The target is a DUF4286 domain-containing protein from Xanthomonadales.

Target sequence: MSAVIYEVNLQVRPDLAAAYLAWLHGHVAEILALPGFEAATIARDREATDDGWLQLCCHYRLRDADALETYLREHAPRLRADGITRFGDGFRARRRILDLLG

Starting nanobody, numbered sequentially along the chain: EVQLVESGGRLVRTGGSLRLSCAASGFTLLIEIMGWFRQAPGKEREVVAAIYVDGGKTWHADFVKGRFTISRDNAKNTVYLQMNSLKPEDTAVYYCAASEIYSGWLKEENIKYWGQGTQVTVSS

Modelled complex:
Amino acid sequence: MSAVIYEVNLQVRPDLAAAYLAWLHGHVAEILALPGFEAATIARDREATDDGWLQLCCHYRLRDADALETYLREHAPRLRADGITRFGDGFRARRRILDLLG
Amino acid sequence: EVQLVESGGRLVRTGGSLRLSCAASGFTLLIEIMGWFRQAPGKEREVVAAIYVDGGKTWHADFVKGRFTISRDNAKNTVYLQMNSLKPEDTAVYYCAASEIYSGWLKEENIKYWGQGTQVTVSS
Repeated sequence: MSAVIYEVNLQVRPDLAAAYLAWLHGHVAEILALPGFEAATIARDREATDDGWLQLCCHYRLRDADALETYLREHAPRLRADGITRFGDGFRARRRILDLLG
Repeated sequence: EVQLVESGGRLVRTGGSLRLSCAASGFTLLIEIMGWFRQAPGKEREVVAAIYVDGGKTWHADFVKGRFTISRDNAKNTVYLQMNSLKPEDTAVYYCAASEIYSGWLKEENIKYWGQGTQVTVSS
């Protein structure tokens, strides 16, 4: 069984950046407390988008792919909906799944 | 990988109704938004309606408002487009589309998965 990284790339409208970051720290902490999550980091890309939005990257390490699938099926819909309700079109998100090779 | 399969396109008279279906299969857990595009001969493909997978919020283009309704059956991973009061200008190939990117509404540049298309023809 190999660990996986769930990568969440975010772009946040500048006028929402402070509020989004404050919310994101709590959001990440809630996710990290779920079964199968081993670690989480929040990083800021040194470059903004072409239209000036803040770029953030969250990495979550999970025990294995089955743990990530359980999260995506059982918890992610609620947690994604919370962000959408709070910030609407003030953020963008895209996600990748990475197999940890070392 | 995700596959999208449309069905339901056919010939109908002006004023008629039609329901399109799009079934998604494969690893669908990263899909954020699904919806419908259409392309008439010689015209650019345009977004018709979209639905957020999480929370179910919908959007409809102005040219179909009040006539078309998008909906989703989460249990079957199926999105529907109910098309009422059809007009000849609704004649087009309708494409199901899905994005793993949350970025405004359904934009063609963000589409990762396309269906094969289903022809809708509205006769005078």

All structures here were computed rather than measured, so every effect on binding should be read as a prediction.

Round 1 combined L29I in CDR1 with S103N in CDR3. The binder's Leu29 had rested against the target's helical residues Glu69 and Leu72, with a backbone hydrogen bond to Arg80, while Ser103 only grazed target Arg92. The pair was predicted to impair binding severely and was dropped. The variant could not be placed reliably on the target. Isoleucine branches closer to the backbone than leucine and may have fitted poorly, but either change could have been responsible.

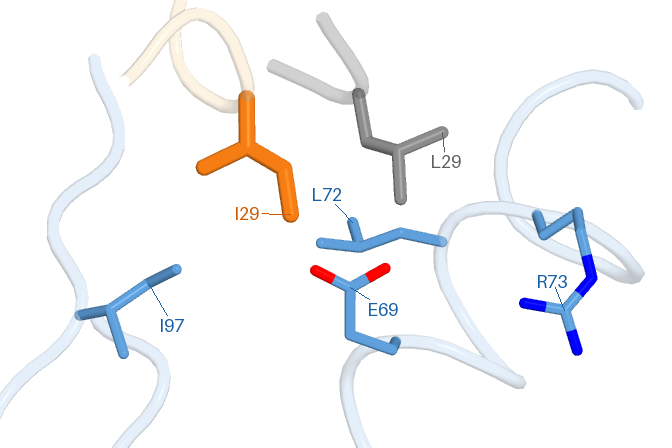
L29I, with the old side chain in gray, the new one in orange, and target residues Glu69, Leu72, Arg73 and Ile97 in blue. Here and below, any dashes link polar atoms that lie close in one sampled model; a bond that most other predictions lack is treated as absent in the text.

Round 2 made the single change D54V in CDR2, where Asp54 had lain against target Pro77 and Arg80 and formed a salt bridge with the arginine. This variant was predicted to bind better and became the parent sequence. Val54 gave up the salt bridge but packed against Arg80, Ala81 and Ile84 of the target. Covering this largely nonpolar stretch of helix was probably worth more than a charge pair, which has to compete with water.

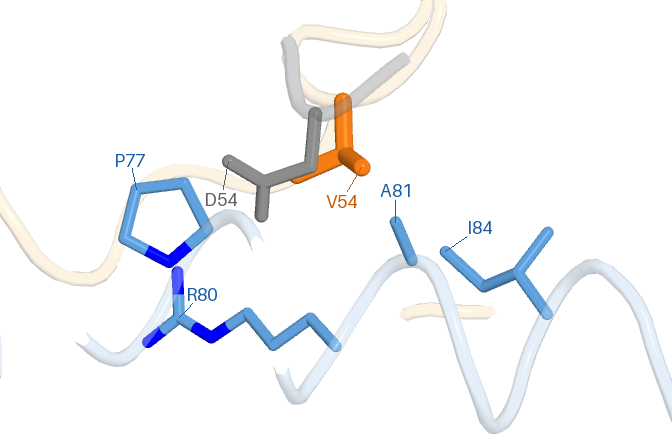
D54V beside target Pro77, Arg80, Ala81 and Ile84.

Round 3 introduced L30Q, V54Y and Y102H. Leu30 in CDR1 had touched target Leu72, Arg95 and Ile97, and Val54 had covered its helical patch. Tyr102 in CDR3 had leaned on target Ile84 and Phe91, hydrogen-bonded to the Gly88 backbone and paired backbone to backbone with Ala93. The result was expected to be a much weaker binder and was discarded. No dependable binding mode emerged. Added polarity at 30 and 102, or added bulk at 54, could each have disturbed the packing.

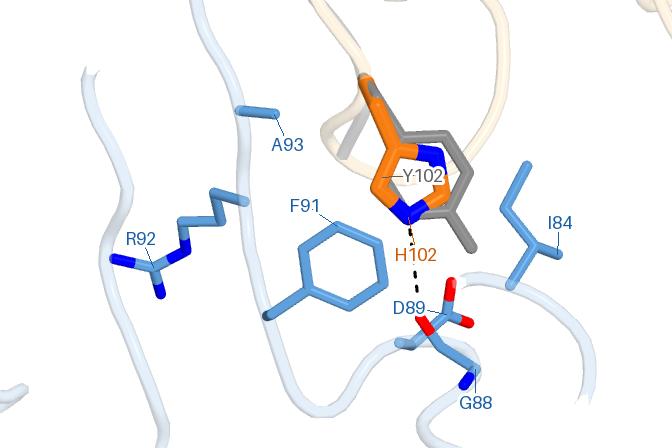
Y102H among target Ile84, Gly88, Phe91 and Ala93.

In round 4, L29G removed the side chain that met target Glu69 and Leu72, and V54D put aspartate back at the patch formed by target Arg80, Ala81 and Ile84. Predicted binding was far worse, so the parent sequence stayed. Gly29 made only a backbone hydrogen bond to target Arg95, and Asp54 recovered its salt bridge with target Arg80. Although Tyr102 gained packing against target Ala93, the loss of nonpolar contact at both changed sites probably dominated.

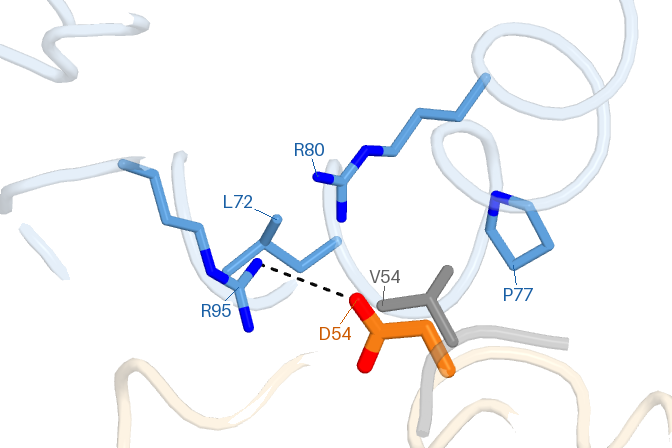
V54D near target Leu72, Pro77, Arg80 and Arg95, with the old binder overlaid on the new pose.

Round 5 paired L29I, at the contact with target Glu69 and Leu72, with Y102G, which deleted the ring lying against target Ile84 and Phe91. Together they were predicted to impair binding greatly, and neither was kept. Modeling gave no trustworthy arrangement of the complex. Glycine offers no side chain for packing and makes a loop more flexible, a plausible cause, although the share due to L29I remained unknown.

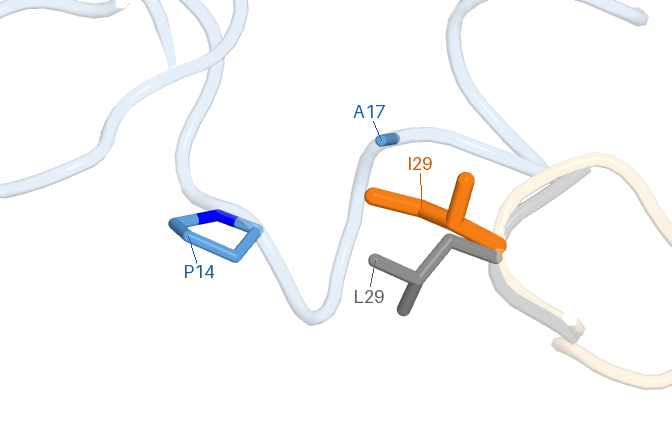
L29I with target Pro14 and Ala17, the old binder superimposed on the new pose.

Round 6 tried L29R and V54L, replacing the leucine beside target Glu69 and Leu72 and the valine beside target Arg80, Ala81 and Ile84. The variant was predicted to bind far worse and was set aside. The nanobody shifted, leaving Arg29 hydrogen-bonded to target Asn9 and pressed against the like charges of Arg94 and Arg96, while Leu54 met target Leu72, Pro77 and Arg80. Some contacts formed along the target's strand, but binder Phe27 lost target Ile97, Leu30 lost target Leu72, and Tyr102 lost its bond to target Gly88. A positive charge probably suited this arginine-rich surface poorly.

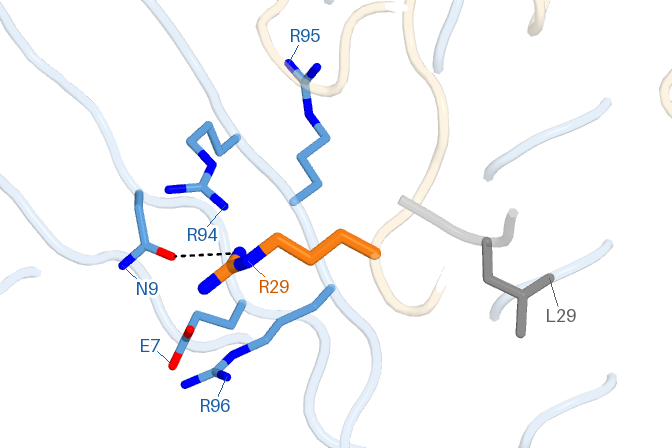
L29R near target Asn9, Arg94, Arg95 and Arg96, with the old binder laid over the new pose.

Round 7 changed two residues that had no steady contact with the target, through I33S in CDR1 and L106F in CDR3. They were predicted to improve binding, and both entered the parent sequence. Neither new residue made a lasting contact, so the interface did not explain the gain. An effect on loop shape was possible.

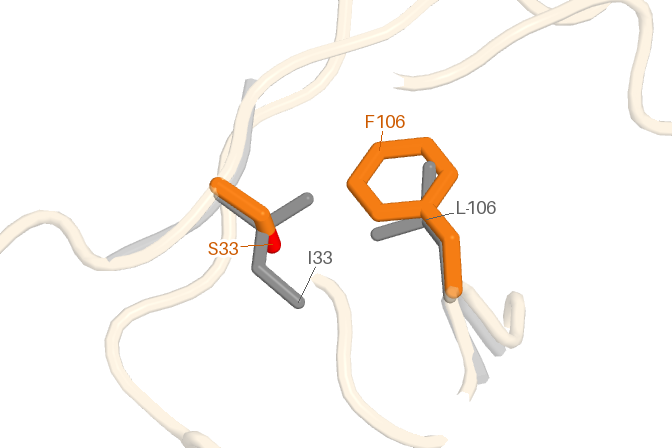
I33S and L106F, with no target residue close enough to be drawn.

Round 8 tested S103W alone, at the serine that lightly brushed target Arg92. A much weaker binder was expected from this change, and serine was retained. The complex had no convincing modeled pose. Tryptophan may simply have been too large to sit next to binder Tyr102 without displacing the loop.

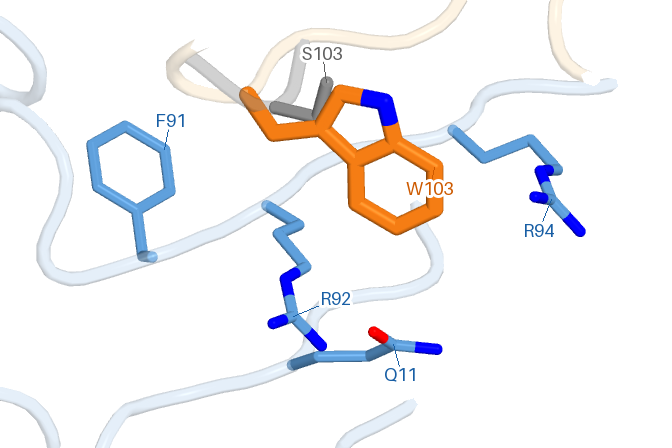
S103W beside target Gln11, Phe91, Arg92 and Arg94.

Round 9 moved one position along CDR3 with G104R. Gly104 had made only glancing contact with Asp89, in a target loop. The change was predicted to impair binding and was not adopted. Arg104 did pack against target Asp89 and form a salt bridge, so the contacts alone did not account for the loss. Restraining a long, charged side chain may have cost more than the pairing returned.

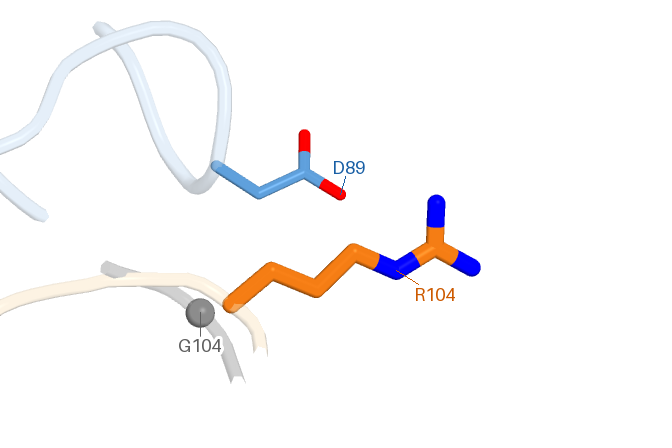
G104R next to target Asp89.

In round 10, G104L replaced the same glycine at the edge of target Asp89. Predicted binding was about the same, and the parent sequence kept glycine. Leu104 lay against the aspartate, suggesting that there was room for a side chain but little to gain from setting a nonpolar group against a charged one.

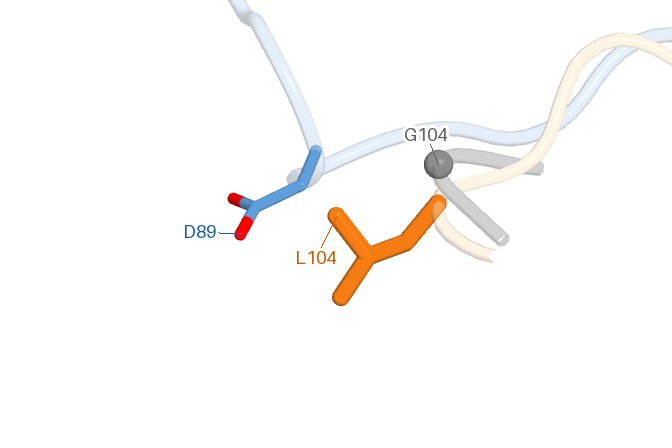
G104L next to target Asp89.

Round 11 brought together Y52F in CDR2 with I101L and W105E in CDR3. Ile101 had packed against Arg94 on the target's strand, whereas Tyr52 and Trp105 had no persistent target contact. The variant was expected to be a stronger binder, and all three changes were carried forward. Leu101 still rested on target Arg94, and Phe52 and Glu105 made no steady contacts. Leucine may have fitted better, or the added negative charge may have suited the target's arginines at a distance, but no single change could be credited.

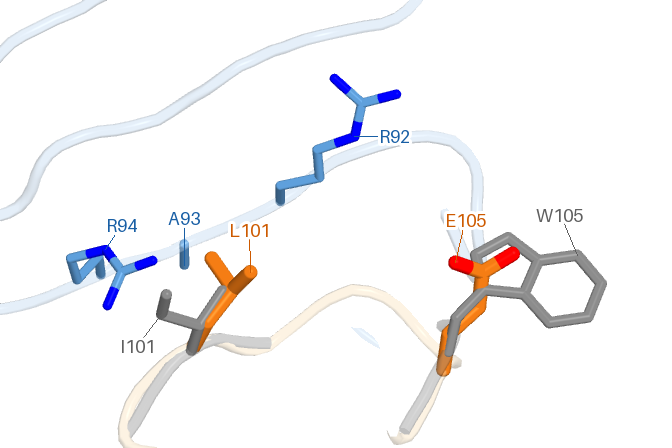
I101L and W105E with target Arg92, Ala93 and Arg94.

Round 12 used L30A to shorten the leucine that spanned target Leu72, Arg95 and Ile97. This alone was predicted to impair binding sharply, and it was rejected. Ala30 had no stable contact with the target, and neighboring Leu29 lost a contact with target Arg73. Leucine's reach was apparently needed to fill the space between the target's helix and strand.

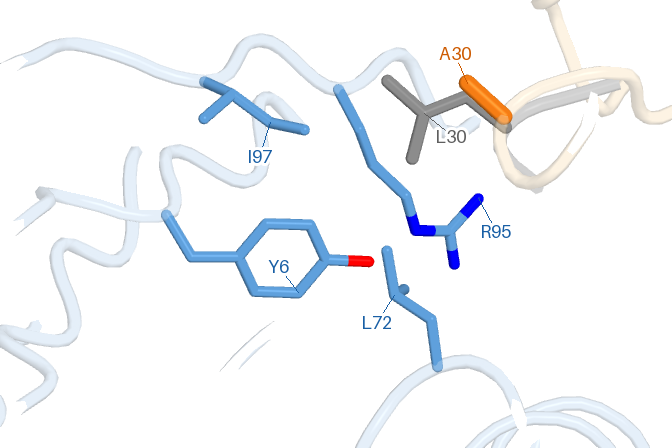
L30A among target Tyr6, Leu72, Arg95 and Ile97.

Round 13 tried G104H, at a glycine that now had no steady target contact. The variant was predicted to bind about as well as the parent sequence, which was left in place. His104 touched target Asp89, and Tyr102 added packing against target Ala93. As with leucine, extra contact at this rim of the interface seemed to be worth little.

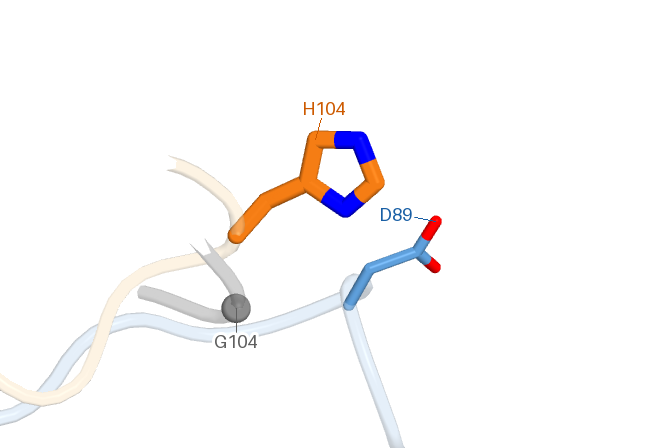
G104H next to target Asp89.

Round 14 combined V54D, L101Y and G104P. Val54 had covered target Arg80, Ala81 and Ile84, Leu101 had met target Arg94, and Gly104 had no regular partner. The trio was predicted to bind worse and went no further. Asp54 formed a salt bridge with target Arg80 and still touched Ile84, but not Ala81. Tyr101 lay along target Arg92, Ala93 and Arg94 and hydrogen-bonded to Gln11, while Pro104 reached target Asp89. Elsewhere, binder Tyr102 gained strand contacts and Leu30 lost target Arg95. Round 2 made the aspartate a likely contributor, though the other changes could also have mattered.

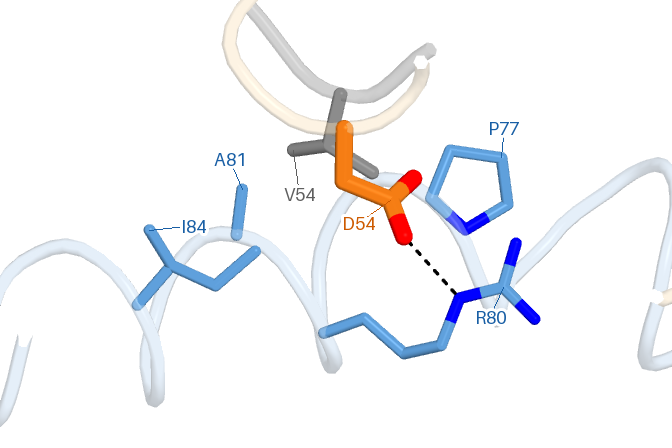
V54D beside target Pro77, Arg80, Ala81 and Ile84.

Round 15 made Y102L and N110P in CDR3. Tyr102 had packed against target Ile84, Gly88 and Phe91 and bonded to the backbones of Gly88 and Ala93, while Asn110 skimmed target Arg94. The changes were predicted to impair binding and were left out. Leu102 packed against target Ile84, Phe91 and Ala93 and preserved the backbone pairing, but had no hydroxyl to offer Gly88. Pro110 remained marginal, and Leu30 gained a backbone hydrogen bond to target Arg95. The missing ring and hydroxyl were a likely cost, though proline could also have strained the loop.

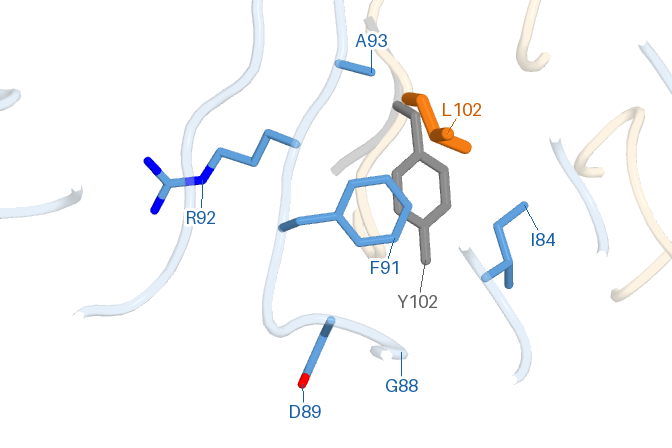
Y102L among target Ile84, Gly88, Phe91 and Ala93.

In round 16, L30Y replaced the leucine against target Leu72, Arg95 and Ile97, and Y102Q replaced the ring against target Ile84, Gly88 and Phe91. This design was expected to be a far weaker binder and was not retained. The nanobody adopted a different pose, in which Tyr30 touched target Leu72 and Ile97 and hydrogen-bonded to Glu69, while Gln102 met only target Arg96. Glutamine may have failed to hold the nonpolar site, or the larger residue at 30 may have forced the move.

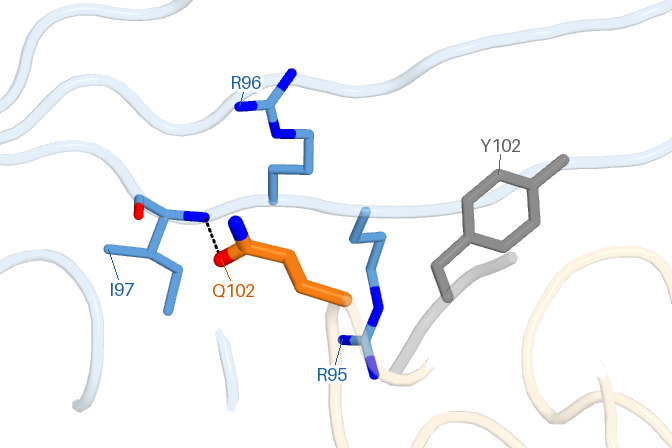
Y102Q near target Arg95, Arg96 and Ile97, with the old binder overlaid on the new pose.

Round 17 joined L30P, I31V and Y102L. Leu30 had bridged the target's helix and strand, Ile31 had just reached target Arg80, and Tyr102 had occupied the site at target Ile84, Gly88 and Phe91. Binding was predicted to be much worse, and the parent sequence stood. Pro30 touched target Leu72 and Arg80, Val31 had no steady partner, and Leu102 again lacked the bond to target Gly88. Binder Phe27 lost target Leu72 and Ile97, while Leu29 traded target Glu69 for Arg95 and Ile97. The larger loss than in round 15 suggested an added cost from reshaping CDR1, perhaps through the proline.

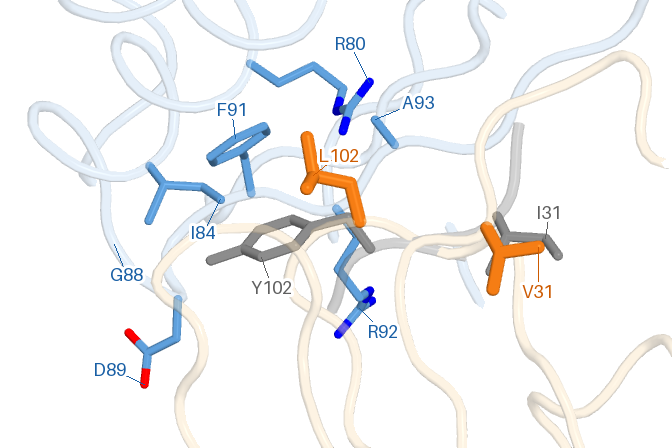
Y102L and I31V with target Arg80, Ile84, Gly88, Phe91 and Ala93.

Round 18 paired E100W with G104H in CDR3. Glu100 had lightly touched target Ala93, Arg94 and Arg95, and Gly104 had no consistent contact. The pair was predicted to impair binding heavily and was discarded. Trp100 made the same faint contacts, and His104 again met target Asp89. Because G104H alone had been neutral, E100W was the likely cause, perhaps by removing a negative charge near the target's arginines or by crowding the loop.

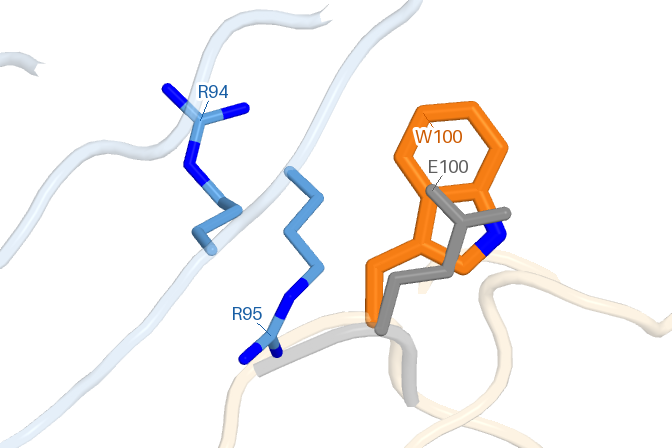
E100W beside target Arg94 and Arg95.

The best design overall came from round 11 and carried I33S, Y52F, D54V, I101L, W105E and L106F. It was predicted to bind far better than the starting nanobody, with a confidently modeled interface.

Final sequence: EVQLVESGGRLVRTGGSLRLSCAASGFTLLIESMGWFRQAPGKEREVVAAIFVVGGKTWHADFVKGRFTISRDNAKNTVYLQMNSLKPEDTAVYYCAASELYSGEFKEENIKYWGQGTQVTVSS

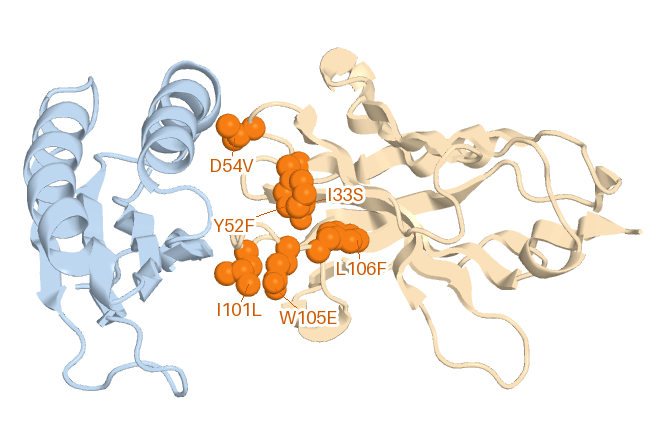
The whole final complex, with the target in pale blue, the binder in pale orange and the side chains that differ from the start as orange spheres.

Against this target, the predictions favored nonpolar packing across a surface of helix and strand lined with arginines. In CDR1, that meant leucine at 30 to reach target Leu72, Arg95 and Ile97, and probably leucine at 29, although that position was never changed alone. Binder Phe27 added packing against target Leu72 and Ile97, and binder Glu32 formed salt bridges with target Arg80 and Arg95, but neither was varied. In CDR2, compact, nonpolar valine at 54 was preferred to aspartate. In CDR3, the favored design had leucine at 101 against target Arg94 and tyrosine at 102, whose ring, hydroxyl and backbone all engaged the target.

The predictions argued against shortening binder position 30, placing tryptophan at 103 or probably at 100, and adding arginine at 104 or probably at 29. Variants with polar residues or proline at 30, or without tyrosine at 102, also fared poorly, always alongside other changes. A new contact or salt bridge was not enough to improve predicted binding, and the designs that did best kept the packing of CDR1 and Tyr102 intact.